# A nanobody against an Enterobacterales hemagglutinin

How do you grip a surface that is both greasy and charged? At this site on a hemagglutinin from Enterobacterales, leucines and isoleucines lie among aspartates and lysines. A binder has to cover the hydrocarbon without cutting the charges off from water or a partner.

The target sequence: MDPLGLSFIDIIGDAAQTTGKKYQGAEIYKITSKVKIGDATFKNGDYFYLDNLHKDHYETFSALDKSKGVFNLDGSYNERKSGKAAKRKGPGC

The starting nanobody: QVQLQESGGGLVQAGGSLRLSCAASEHISDIFMMGWFRQAPGKEREFVAAIMWRRGKTYYADSVKGRFTISRDNAKRTQYLQMSSLKPEDTAVYYCAAMLRYRPGSLLDQFQYWGQGTQVTVSS

This is the structural model for those sequences.
């Protein structure tokens, strides 16, 4: 957890832009510059969305639609959900 | 290569006001966050305030909330700390700090660029 309480979107937002595309009602954001969150590094072409069902975590993916993990709203890595997400490709795969 | 230059410190009576400024060197292309820390003699350096550079979101230590206001001017690459209702316990060296890119860690470790400090002395 960040000592100032920075959220996932606080940390990554300067490095991301909306795409205008949606997945299951959730806005898809594309990473446009390098940013680190915890041990994860996101780079140009990676993308993410806020889960629309519960709105309590972000799903992240590489440009090749491989999961880069699930992050809670506070920016922490969600190990349980990330393990499940690693078995799936990104939206529309 | 990041150079931070503080100004605006000095001697002021309790209840008074001061405005600190800190300019970052002009060749810096991106700043994630800037902030202020302070250190009184014999004490550890402590957080005072921070501002997210692009988004403008501000953060304050409990001891200064309602009395200090942090702001920035992106065009001048300068942050400001407006200090009001100053108390003798605010006496310290105030340090400008910058985080160019977010990184996880303790608050002090997150800010890797520091100015030389400016003295603020609040007399009773």
């Amino acid at each position: 957890m960040d000592p100032l309480g920075l959220s996932f979107i606080d940390i990554i937002g300067d490095a991301a832009q909306t795409t205008g595309k949606k997945y299951q009602g959730a806005e898809i954001y594309k990473i446009t510059s390098k940013v680190k969150i915890g041990d994860a590094t996101f780079k140009n072409g990676d993308y993410f969305y806020l889960d629309n069902l519960h709105k309590d975590h972000y799903e992240t993916f590489s440009a090749l639609d491989k999961s880069k993990g699930v992050f809670n709203l506070d920016g922490s890595y969600n190990e349980r959900k990330s393990g499940k997400a690693a078995k799936r490709k990104g939206p529309g795969c | 290569q990041v150079q931070l230059q503080e100004s605006g410190g000095g001697l002021v009576q309790a209840g008074g006001s001061l405005r600190l400024s800190c300019a970052a060197s002009e060749h810096i292309s991106d700043i994630f966050m800037m902030g202020w820390f302070r250190q009184a003699p014999g004490k550890e350096r402590e957080f005072v305030a921070a501002i997210m550079w692009r988004r403008g979101k501000t953060y304050y230590a409990d001891s200064v909330k309602g009395r200090f206001t942090i702001s920035r001017d992106n065009a001048k690459r300068t942050q400001y700390l407006q200090m009001s209702s100053l108390k003798p316990e605010d006496t310290a060296v105030y340090y400008c700090a910058a985080m160019l890119r977010y990184r996880p860690g303790s608050l002090l470790d997150q800010f890797q660029y520091w100015g030389q400090g400016t003295q603020v002395t609040v007399s009773s």

Numbering runs sequentially along each chain, without an antibody scheme. All structures and binding effects here were computed rather than measured, and may be mistaken.

At the start, the binder's Phe32, Met33, Phe47, Tyr59, Tyr102 and Leu107 lay against the target's Leu4, Leu6 and Ile11, while CDR2 met the target's helix at Asp10 and Asp14. Each mutant was made from, and compared with, the best design so far: the baseline.

## Y102I

The binder's Tyr102, in CDR3, hydrogen-bonded to target Asp2 and packed against Asp2, Leu6 and Ile11. With isoleucine there, predicted binding was far weaker. No reliable pose emerged, suggesting that hydrophobicity alone could not replace the ring and its hydroxyl.

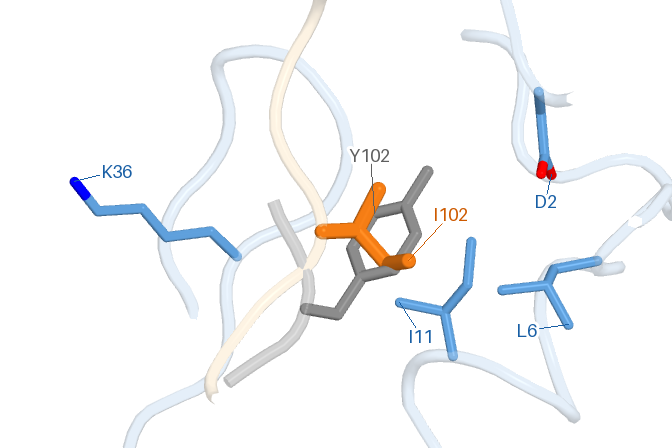
Y102I near target Asp2, Leu6, Ile11 and Lys36, with the old side chain gray, the new one orange and target residues blue. Throughout, dashed lines are the polar contacts of just the one model drawn; the text counts only contacts that most of the models share.

## Y59F

Tyr59, in the binder's CDR2, rested on target Leu4 and Leu6. Removing its hydroxyl strengthened predicted binding, and this mutant became the baseline. Phenylalanine kept both contacts, and binder Arg55 gained packing against target Asp10. A purely nonpolar ring probably suited the leucines better.

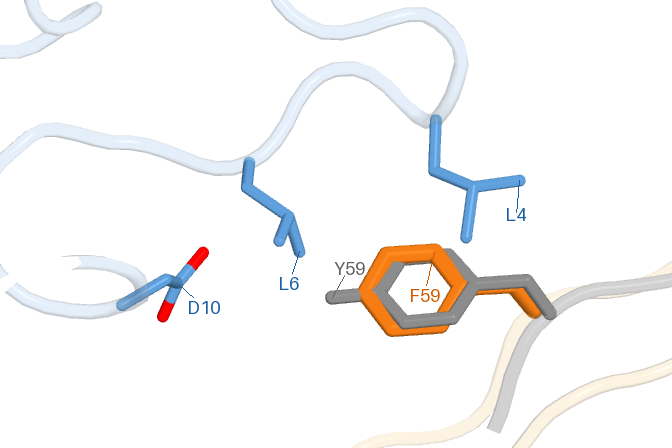
Y59F beside target Leu4, Leu6 and Asp10.

## G105Y

The binder's Gly105, in CDR3, only grazed target Pro3. Tyrosine made predicted binding weaker. The ring brushed target Asp2 and Ser76, and the pose shifted: binder Asp30 paired with target Lys34, while binder Met33 left target Leu6 and binder Met52 left target Asp10. The loop may have needed glycine's compactness or flexibility.

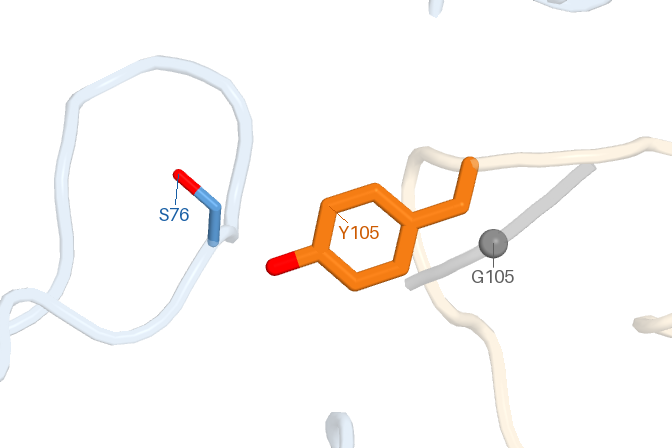
G105Y with target Ser76.

## Y102T

Next, threonine replaced the binder's tyrosine that spanned target Asp2, Leu6 and Ile11. Predicted binding fell sharply, and the complex could not be modelled with confidence. Threonine has a hydroxyl too, but likely lacked the reach.

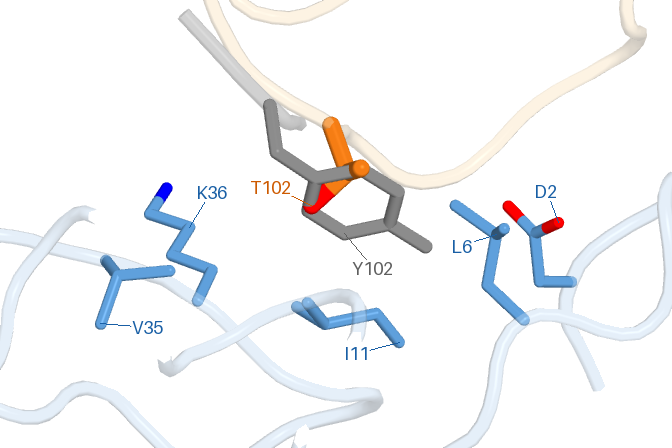
Y102T near target Asp2, Leu6, Ile11, Val35 and Lys36.

## R55S

The binder's Arg55, in CDR2, packed against target Asp10 and formed a salt bridge with it. Serine left predicted binding essentially unchanged, so the baseline stood. It merely skimmed target Asp14, but in a shifted pose binder Arg54 bridged to Asp14 and binder Asp30 to target Lys34. Those pairs may have offset the loss.

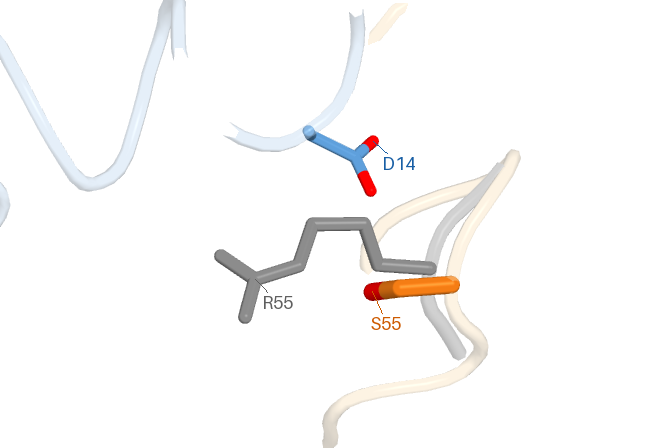
R55S with target Asp14.

## Y102R

Here arginine took the place of binder Tyr102, the partner of target Asp2, Leu6 and Ile11. The result was much weaker predicted binding, with no trustworthy pose. Although arginine could in principle pair with an aspartate, a flexible, charged chain was presumably a poor cover for the hydrophobic residues.

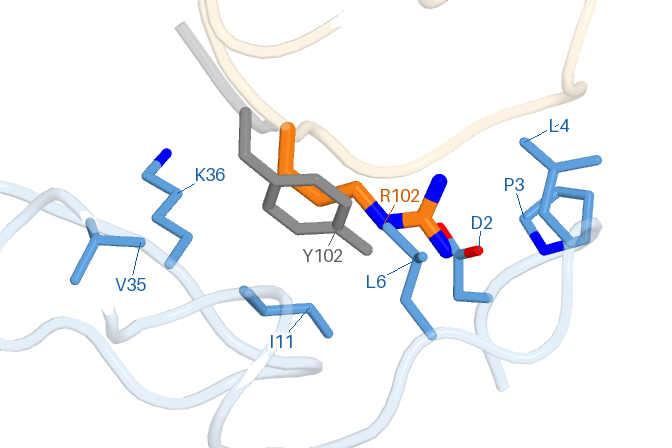
Y102R among target residues including Asp2, Leu6, Ile11 and Lys36.

## R54A

Arg54, in the binder's CDR2, leaned on target Asp14. Trimming it to alanine weakened predicted binding. Alanine found no lasting contact, and the nanobody shifted, its Asp30 pairing with target Lys34 and Lys36. The long, positive side chain had probably helped hold CDR2 against the acidic helix.

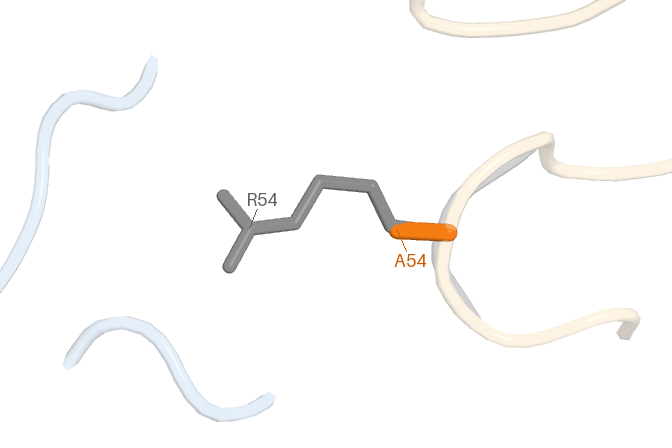
R54A, with no target residue near enough to draw.

## Y102D

Aspartate put a negative charge where binder Tyr102 had met target Asp2, Leu6 and Ile11. Predicted binding was weaker. In a displaced pose, the aspartate only brushed target Lys34 and Lys36, and binder Gln110 lost its hydrogen bond to target Asp2. Giving up the ring's packing was the likely cost.

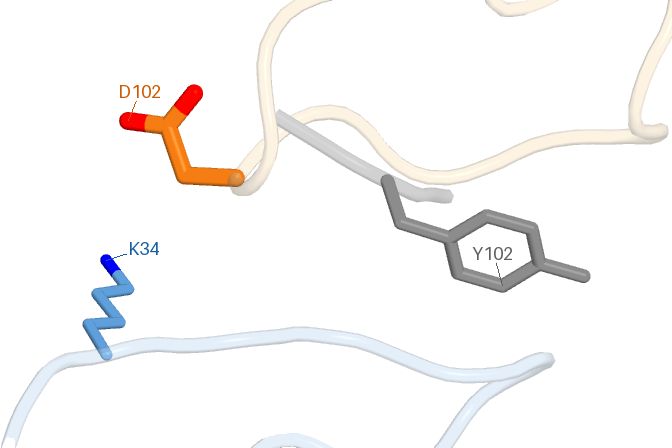
Y102D with target Lys34.

## R101S

The binder's Arg101, in CDR3, had no consistent target contact. Changing it to serine lowered the predicted binding strength. Serine packed on target Lys36 and hydrogen-bonded to the Gly38 backbone, but the pose moved and binder Met33, Met52 and Arg55 lost packing. The contacts did not reveal why the arginine mattered.

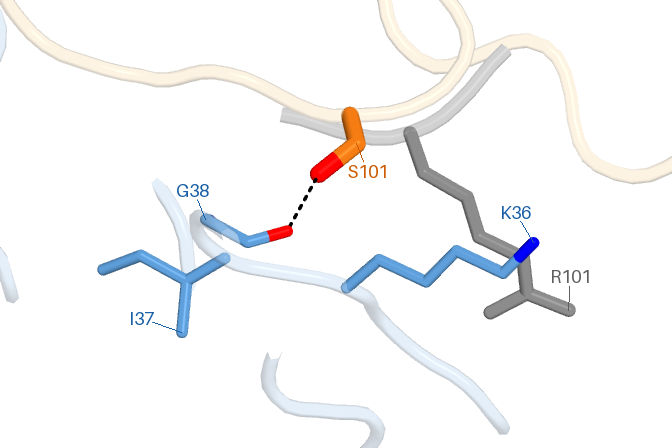
R101S beside target Lys36, Ile37 and Gly38.

## Y102M

Methionine offered a long, nonpolar substitute for binder Tyr102 against target Asp2, Leu6 and Ile11. Predicted binding dropped steeply, and no dependable pose was found. Length and greasiness apparently could not stand in for a flat, rigid ring with a polar tip.

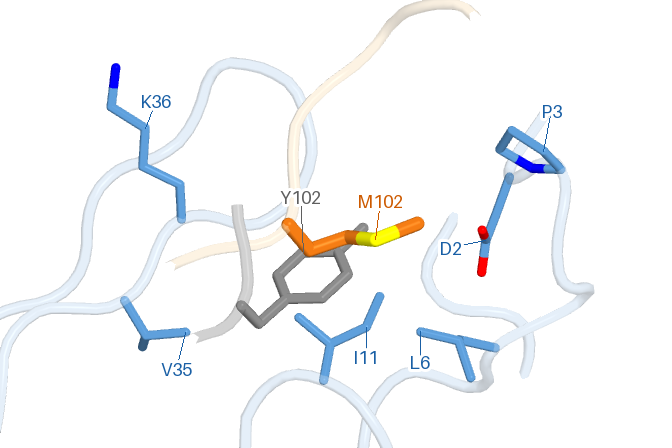
Y102M among target residues including Asp2, Leu6, Ile11 and Val35.

## G105S

Serine added a small side chain to binder Gly105, at the edge of target Pro3. Predicted binding came out weaker. Serine scarcely reached target Asp2, and a shift cost binder Met33, Met52 and Arg55 their earlier packing. With so small an addition, backbone freedom seemed a likelier explanation than bulk alone.

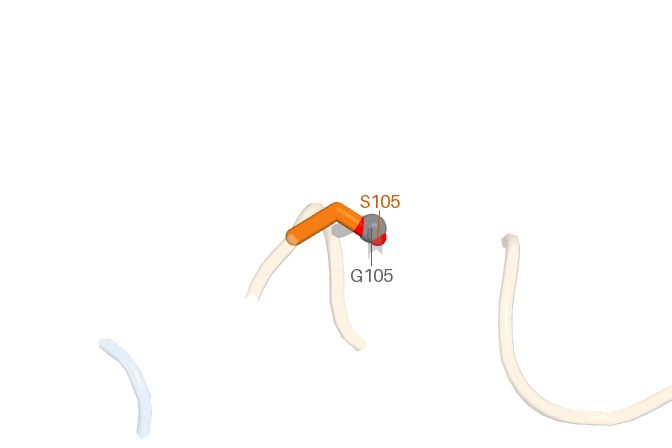
G105S, with no target residue within drawing range.

## G105M

The same binder glycine, lightly touching target Pro3, then became methionine. This weakened predicted binding. Methionine made only glancing contact with target Met1 and Asp2, while the displaced binder's Phe47 and Met33 came off target Leu4 and Leu6. A flexible side chain seemed no substitute for a flexible backbone.

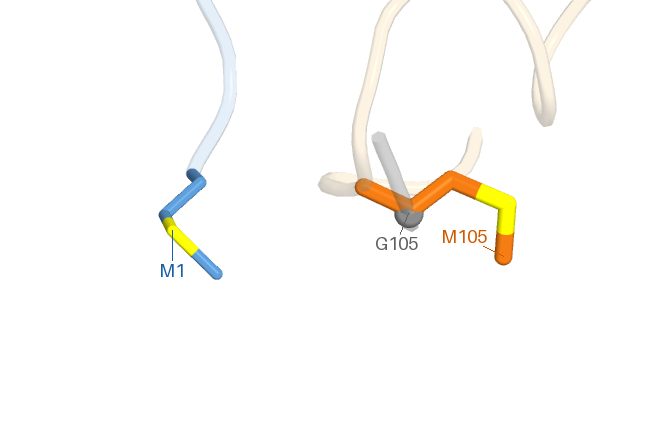
G105M with target Met1.

## G105W

Tryptophan brought the largest side chain to binder Gly105, which had just skirted target Pro3. Predicted binding was far weaker. The indole packed on target Ser76, but the pose shifted and binder Phe47 and Met33 again lost their leucine contacts. Bulk probably compounded the cost of losing glycine.

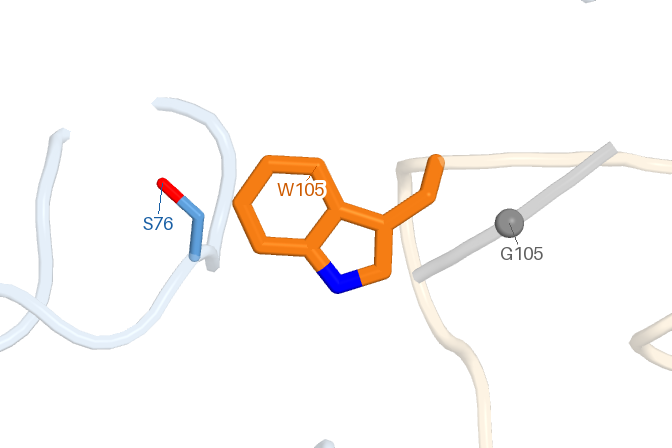
G105W against target Ser76.

## R55K

Lysine kept the charge of binder Arg55, which packed and paired with target Asp10. Predicted binding grew stronger, and this became the baseline. The pose shifted: binder Lys55 and Met52 packed on target Asp14, and binder Asp30 bridged to target Lys34.

Together with the serine result, this suggested that the original salt bridge was dispensable and that lysine fitted better farther along the helix. Similar shifts had accompanied weaker predicted binding, so movement alone did not explain the gain.

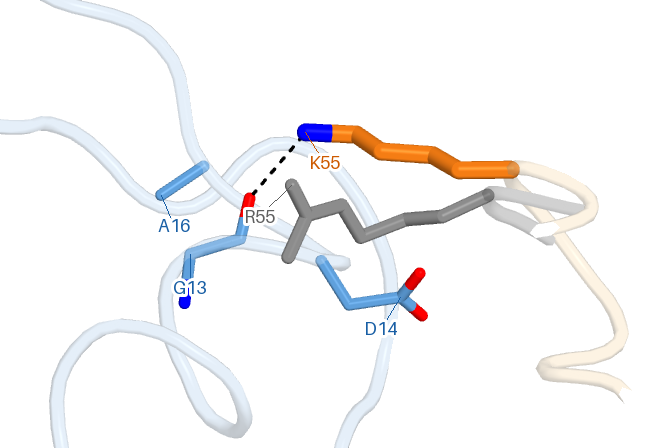
R55K beside target Gly13, Asp14 and Ala16.

## F32I

In this baseline, the binder's Phe32, in CDR1, touched target Ile11 and Asp14. Isoleucine made predicted binding far stronger and was carried forward. It packed on target Ile11 and Val35, while binder Met33 regained target Leu6 and binder Met52 reached Ile11.

Some polar contacts disappeared, including the salt bridge from binder Arg54 to target Asp14 and the hydrogen bond from binder Tyr102 to target Asp2. The smaller, branched side chain probably let the hydrophobic surfaces fit closely enough to outweigh those losses.

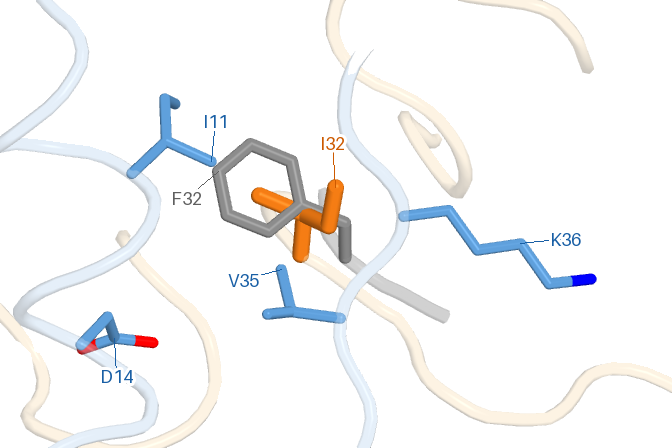
F32I near target Ile11, Asp14, Val35 and Lys36.

## Y102D with Ile32 and Lys55 in place

Aspartate was tried again in new surroundings. Binder Tyr102 now packed on target Leu6 and Ile11, hydrogen-bonded to the backbones of Leu6 and Asp74, and paired its own backbone with those of Lys36 and Gly38.

The mutant's predicted binding was much weaker. The backbone pairing and Ile11 contact survived, but the links to Leu6 and Asp74 vanished, and binder Phe59, Arg103 and Pro104 lost packing. A short carboxylate likely could neither fill this hydrophobic space nor bridge it.

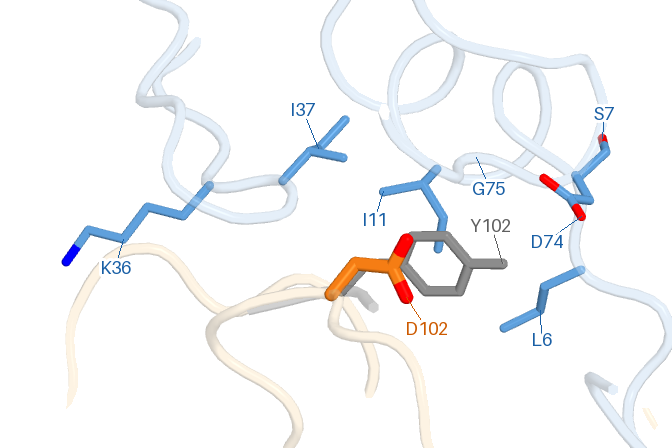
Y102D among target residues including Leu6, Ile11, Lys36 and Asp74.

## M52K

The binder's Met52, in CDR2, lay against target Ile11 and Asp14. With lysine, predicted binding stayed about level, and methionine was retained. Lysine formed a salt bridge with target Asp14 and a hydrogen bond to the Asp10 backbone. Lost packing on Ile11, and lost hydrogen bonds from binder Arg54 and Lys55, may have cancelled that benefit.

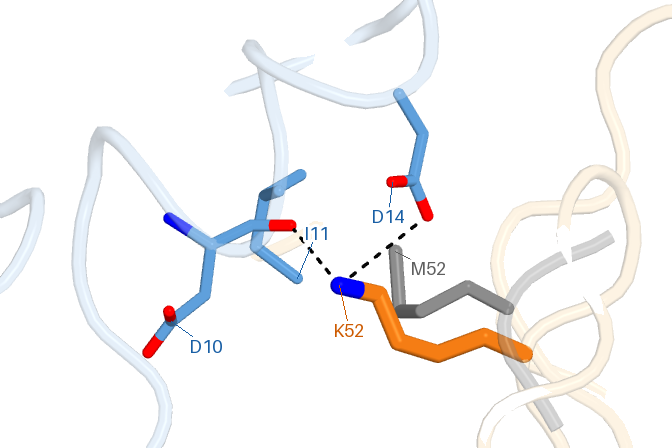
M52K beside target Asp10, Ile11 and Asp14.

## F32I/R55K/Y59F

The best design carried these three changes. Its predicted binding was far stronger than the starting nanobody's, and its interface was modelled with confidence.

The final sequence: QVQLQESGGGLVQAGGSLRLSCAASEHISDIIMMGWFRQAPGKEREFVAAIMWRKGKTFYADSVKGRFTISRDNAKRTQYLQMSSLKPEDTAVYYCAAMLRYRPGSLLDQFQYWGQGTQVTVSS

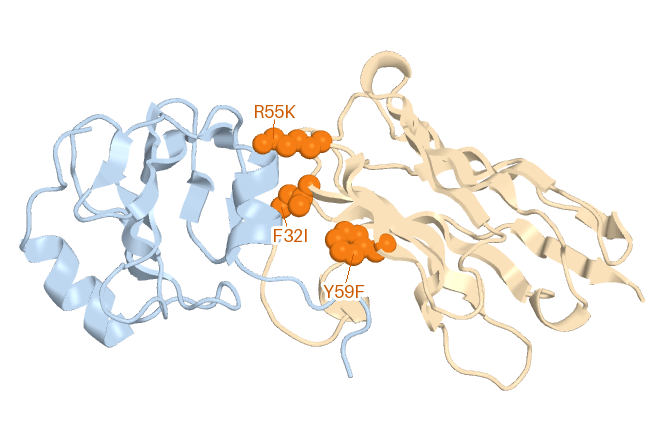
The final complex, with the target pale blue, the binder pale orange and the F32I/R55K/Y59F side chains as orange spheres.

So what did this target want? The predictions favored close nonpolar cover for its Pro3, Leu4, Leu6, Ile11 and Val35. On the binder, that meant branched isoleucine at 32 and phenylalanine at 59, supported by Met33, Phe47, Leu107 and Phe111. Above all they favored tyrosine at 102, combining ring packing with hydrogen bonds to the target's backbone.

Along the target's acidic helix, they favored long, basic binder residues: arginine at 54 and lysine at 55, with methionine or lysine at 52. Binder Lys57, Asp30 and Arg103 paired with target Asp10, Lys34 and Asp39, respectively, though none of those three binder positions was varied.

The predictions argued against nonaromatic replacements for binder Tyr102, against adding a side chain at Gly105, and against shortening Arg54 or Arg101. They also warned against prizing a salt bridge or an extra contact without checking what packing it displaced.